The target is a DUF4387 domain-containing protein from the Terrabacteria group. Its site is a stretch of strands and adjoining loops, where aromatic and aliphatic side chains lie among charged ones.

Target sequence: MNTIEQTVKYIRSKNAGPFWLTIDAFCNSAEDTRKVADAFEREREFIAHTYKVKPEDILVFCLNDIQVAKVSFPRVPIEGSRDERDMHGGQQYVSLLDILC

Starting minibinder, 83 residues: GPDIVVFIDDDSVTIYIKDPKENIMIDSDGNVMIVPPFTVPKKYKVVKEITFNGKTVQIYKDENFEDAEKKIKEAEELLKKLQ

All structures and outcomes here came from computation, not from experiment. Each candidate was made from the best design so far, which I'll call the template, and compared with it. The starting design had no reliably modelled position on the target.

The first change was N31M, in the binder's fourth strand, and predicted binding held about steady. Methionine replaced a small polar amide with a flexible, greasy chain, but neither version settled into a trustworthy pose. The starting design remained the template.

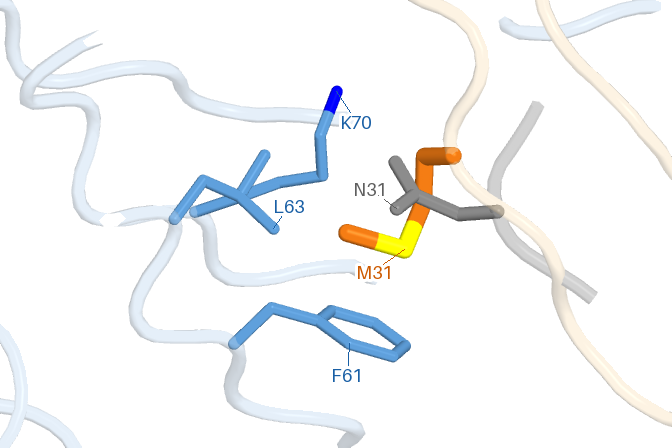
N31M near target F61, L63 and K70, with the old side chain gray, the new one orange and target residues blue, as in all the close-ups. Each close-up shows one of several predicted models, with close polar atoms joined by dashes; the text follows the consensus of the predictions, so the two can differ.

Compared with the template, the F38H candidate ranked lower for predicted binding. This binder loop position traded a hydrophobic ring for a smaller, more polar one. Lost hydrophobic surface may have mattered, but without a dependable pose for either version, contacts could not explain the drop.

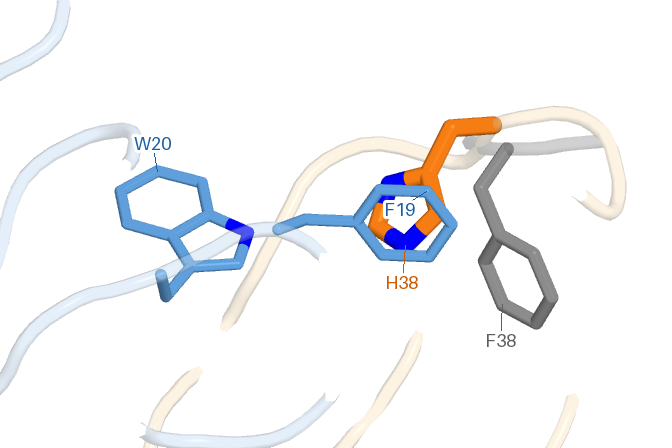
F38H near target F19 and W20, with the old binder laid onto the new pose.

With P41Q, also in a binder loop, computed binding strength seemed lower than the template's. Proline restricts the backbone, so glutamine may have left the loop floppier. That is only a guess, since the binder's placement was again uncertain. The proline stayed.

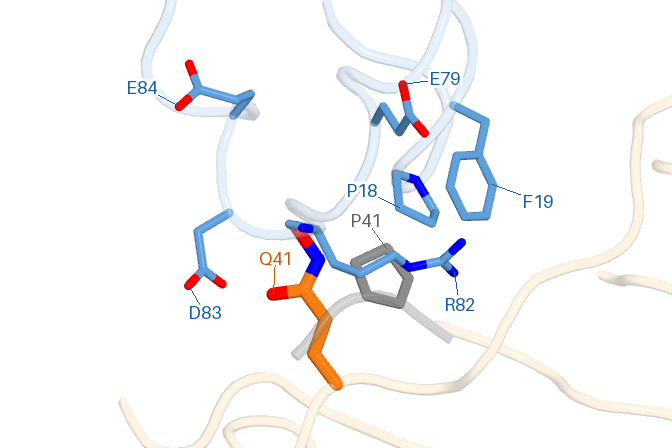
P41Q with target P18, F19, E79 and nearby residues.

With K42R next door, the binder's predicted hold on the target stayed about the same. The change preserved the positive charge, and in this model the arginine only grazed target E79. It was not carried forward.

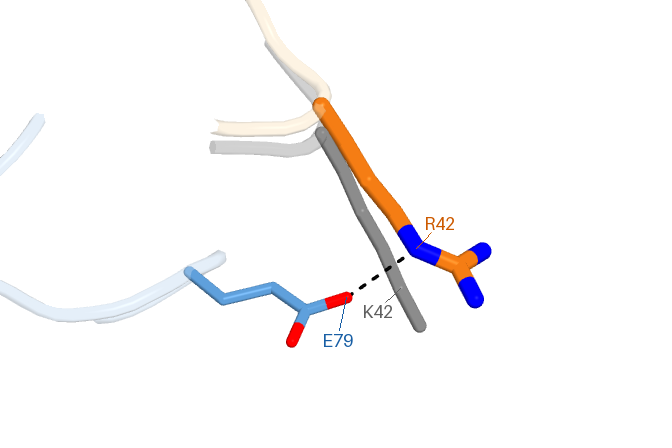
K42R beside target E79.

For the binder carrying M33R, in the fourth strand, predicted association was strongly favored over the template's. Where the methionine version had no settled pose, R33 lay against target W20 and L59 and hydrogen-bonded to target S72. Arginine probably suited this spot because its long chain and flat guanidinium can rest on nonpolar surfaces while the tip donates hydrogen bonds. This candidate became the template.

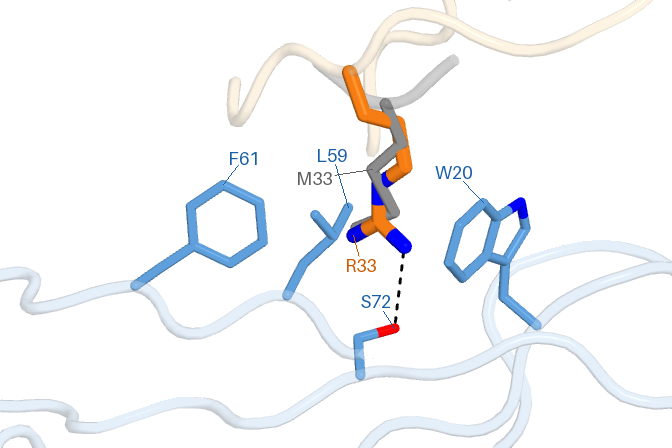
M33R among target W20, L59, F61 and S72.

Next came R33D, and predicted binding worsened sharply. The arginine's contacts with target W20, L59 and S72 gave way to an uncertain pose. Aspartate is short and oppositely charged, and it likely could neither cover the hydrophobic surface nor reach the serine.

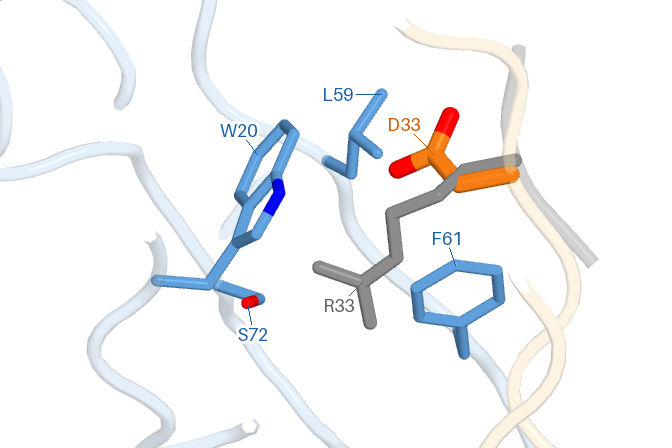
R33D near target W20, L59, F61 and S72, with the variant laid onto the earlier design's pose.

Set against the template, the N31Q candidate ranked about equally for predicted binding. Binder N31 now rested on target F61, and the longer glutamine reached target L63 as well. The extra contact brought no clear benefit, perhaps because it still put a polar amide beside hydrophobic residues. The template kept N31.

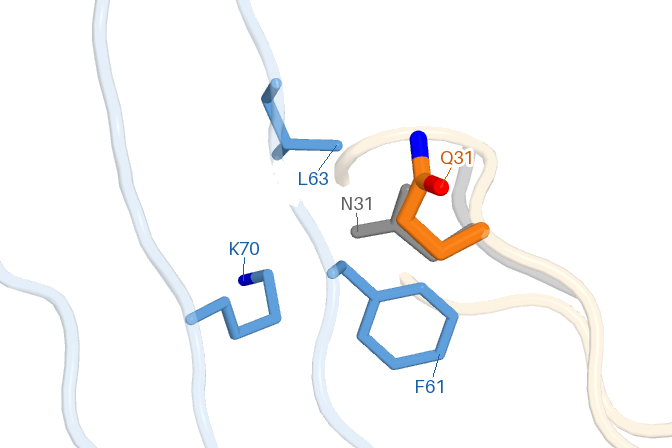
N31Q with target F61, L63 and K70.

Modelled binding strength for R33S looked far lower than the template's. The binder again lost its defined placement, and with it the contacts to target W20, L59 and S72. Since serine is neutral, aspartate's negative charge was probably not the whole problem earlier: both replacements lacked arginine's reach and positive tip.

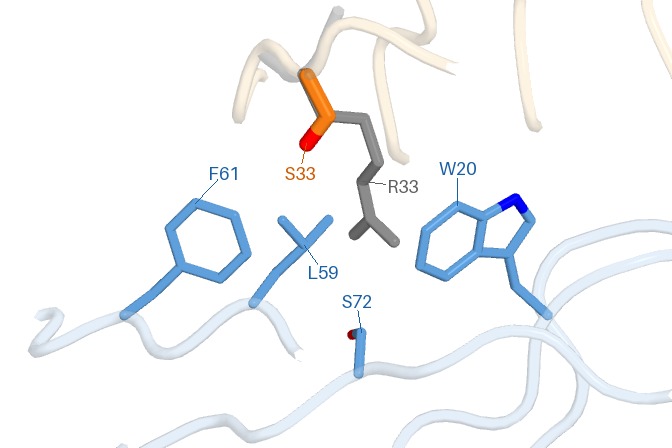
R33S with target W20, L59, F61 and S72.

With N31V in place, the binder's hold was predicted to tighten. Valine kept asparagine's contact with target F61 and added target L63. Glutamine had touched the same residues without a gain, so the likely difference was valine's compact, nonpolar shape and its liking for strands. Methionine had been tried only before the binder had a settled pose, making it a poor comparison. V31 joined the template.

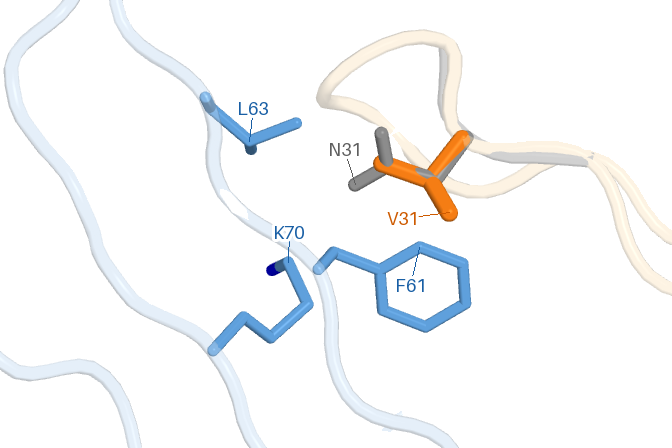
N31V alongside target F61, L63 and K70.

For the V31D candidate, computed association was heavily disfavored relative to the template. Aspartate gave up valine's contacts with target F61 and L63, and instead met target K70 in a salt bridge. Binder D29 also paired with target K14. Those ion pairs apparently could not make up for the lost hydrophobic packing, so a new salt bridge is not automatically good news.

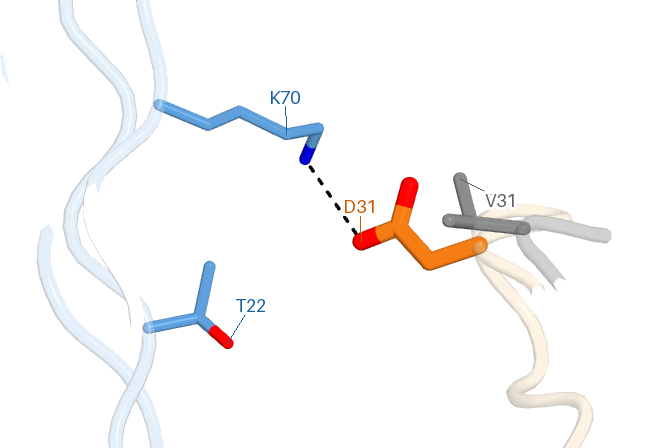
V31D with target T22 and K70, the old binder laid onto the new pose.

The next change was S28D, in a binder loop, and predicted binding improved. Serine had only brushed target K14, whereas aspartate formed a salt bridge with it. Elsewhere, binder M25 shifted from target A16 to W20, and binder D11 stopped leaning on target K14 and N15. The acid plausibly helped because it met a lysine from a position that had little packing to lose. D28 was carried forward.

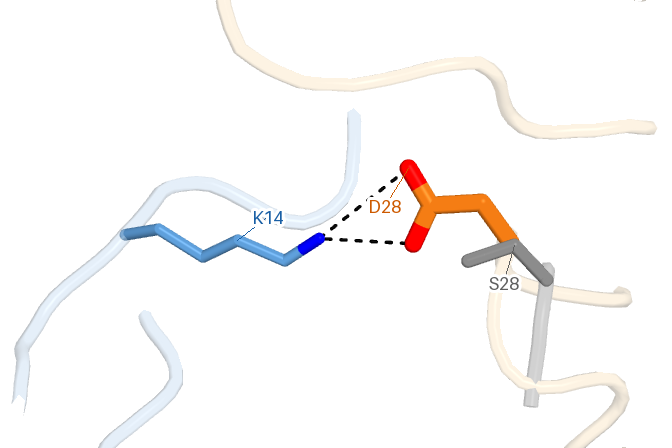
S28D beside target K14.

Benchmarked against the template, R33K ranked far lower for predicted binding. Lysine retained the positive charge and still lay against target W20 and L59, but the hydrogen bond to target S72 was gone. New contacts from binder D11 to target K14 and binder V31 to target K70 did not rescue it. Length and charge were apparently insufficient, which pointed to the shape and hydrogen bonding of the guanidinium itself.

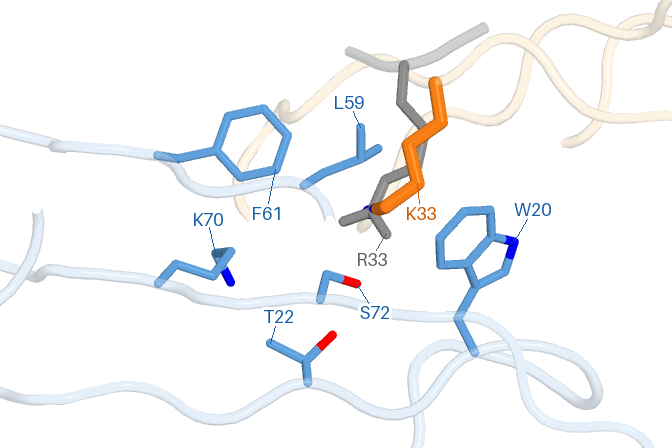
R33K among target W20, L59, S72 and neighboring residues.

One candidate combined F7M, D29Y, R33L and P41Y, and its computed binding strength appeared far below the template's. In the template, binder F7 in the first strand and P41 both rested on target P18 and F19. Binder D29 paired with target K70 while sitting near the like-charged target D24, and R33 engaged target W20, L59 and S72. The candidate had no credible pose. Losing the arginine was a natural suspect, but no single change could be blamed.

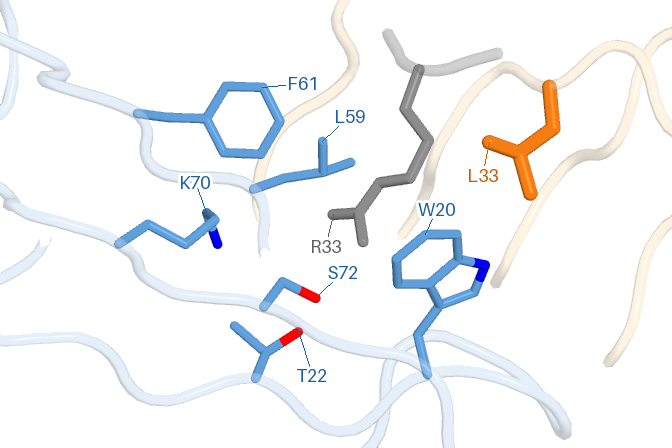
R33L near target W20, L59 and S72, with the variant laid onto the earlier design's pose.

Given S12L, in the binder's second strand, the hold on the target was expected to loosen. Serine had hydrogen-bonded to the backbone of target G17, which leucine's side chain cannot do, and leucine leaned on target K14 instead. Binder T14 picked up a bond to that glycine's backbone, binder D10 bonded to target N15, and binder D29 paired with target K14, while binder D11 lost its bond to the target N15 backbone. The reshuffling suggested that a small hydroxyl fitted better than hydrophobic bulk, and S12 stayed.

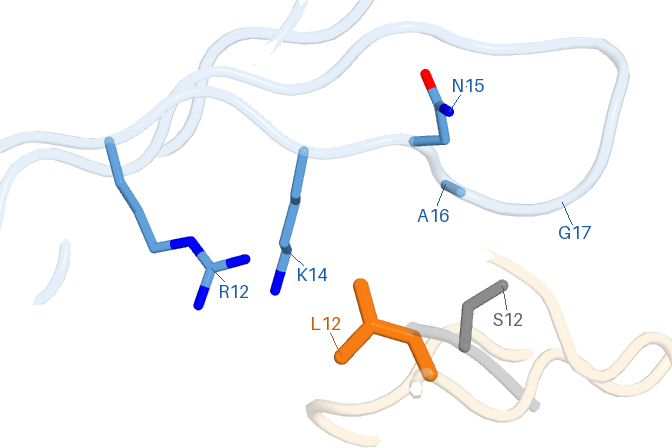
S12L with target K14, N15, G17 and nearby residues.

For the binder carrying Y44W, in the fifth strand, modelled association was on par with the template's. Tyrosine rested on target P18, and the larger tryptophan covered target G17 too. Binder D11 and D29 gained packing against target K14 and K70 respectively, but D11 lost its bond to the target N15 backbone and binder T14 lost contact with target G17. Gains and losses may have cancelled, and Y44 was retained.

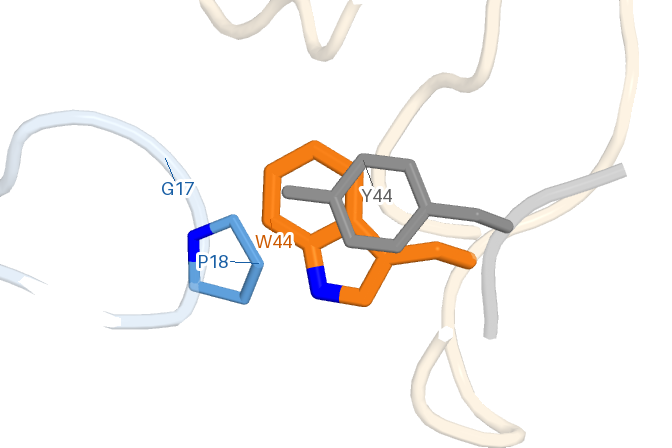
Y44W over target G17 and P18.

Then D11N, Y16H, D29N and D62S went in together, and predicted binding improved. In a binder loop, D11 had bonded to the backbone of target N15. Its replacement, N11, hydrogen-bonded to N15, lay against target K14 and made a backbone hydrogen bond with that lysine. In the second strand, binder H16 rested on target F19 just as the tyrosine had. Binder position 62, in the sixth strand, made no lasting target contact either way.

Binder N29, also in a loop, exchanged the salt bridge to target K70 for a hydrogen bond, touched target L63, and no longer placed a negative charge near target D24. Relieving that repulsion may have helped, as may the new bonding at position 11, but nothing separated their effects. All four changes entered the template.

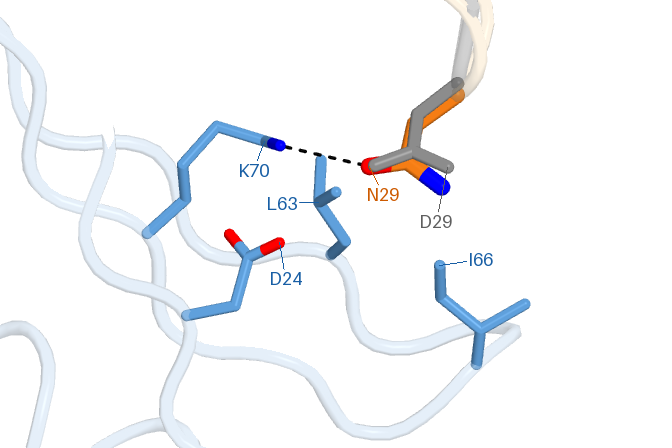
D29N among target D24, L63, I66 and K70.

Tried again on this template, K42R ranked about equally for predicted binding. Lysine and arginine each made only glancing contact with target E79, probably too little for the choice to matter. K42 stayed.

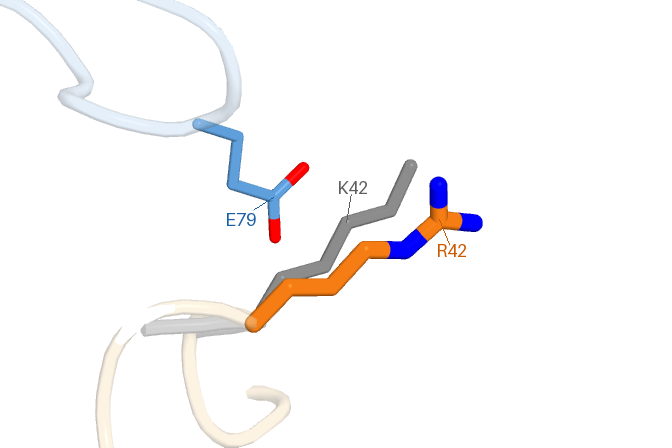
K42R next to target E79.

The best design overall carried D11N, Y16H, S28D, D29N, N31V, M33R and D62S. It had a confidently modelled interface and far better predicted binding than the start.

Final sequence: GPDIVVFIDDNSVTIHIKDPKENIMIDDNGVVRIVPPFTVPKKYKVVKEITFNGKTVQIYKSENFEDAEKKIKEAEELLKKLQ

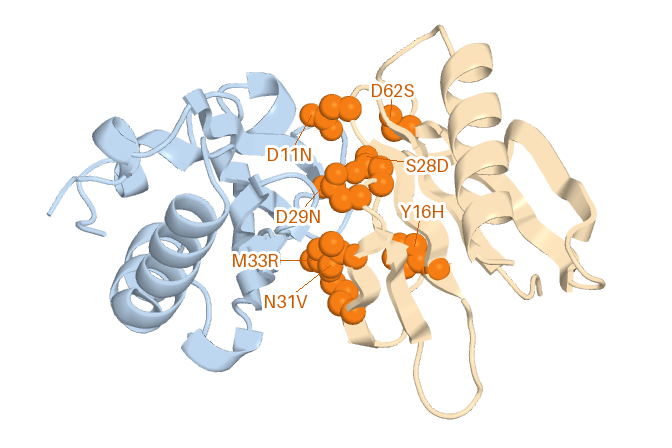
The whole final complex, with the target pale blue, the binder pale orange and side chains that differ from the start as orange spheres.

So what does this target want from a binder? Above all, the predictions favored arginine at binder position 33, lying across target W20 and L59 and bonding to S72. Methionine, aspartate, serine and even lysine fared far worse. They also favored a compact hydrophobe, valine, at position 31 against target F61 and L63. Around that core in the final model, binder M25 and V35 also met target W20, while binder F7, H16, F38, P41 and Y44 covered the target's P18–F19 loop.

Among the polar contacts, the predictions favored aspartate at binder position 28 for target K14, and serine at 12 for the target G17 backbone. The best design also paired binder D27 with target K70 and used asparagines at 11 and 29, though those amides were favored only as part of a group. The models argued against an acid at 31, leucine at 12 and, with less structural support, histidine at 38 or glutamine at 41. Larger side chains at 42 and 44 offered no clear predicted gain.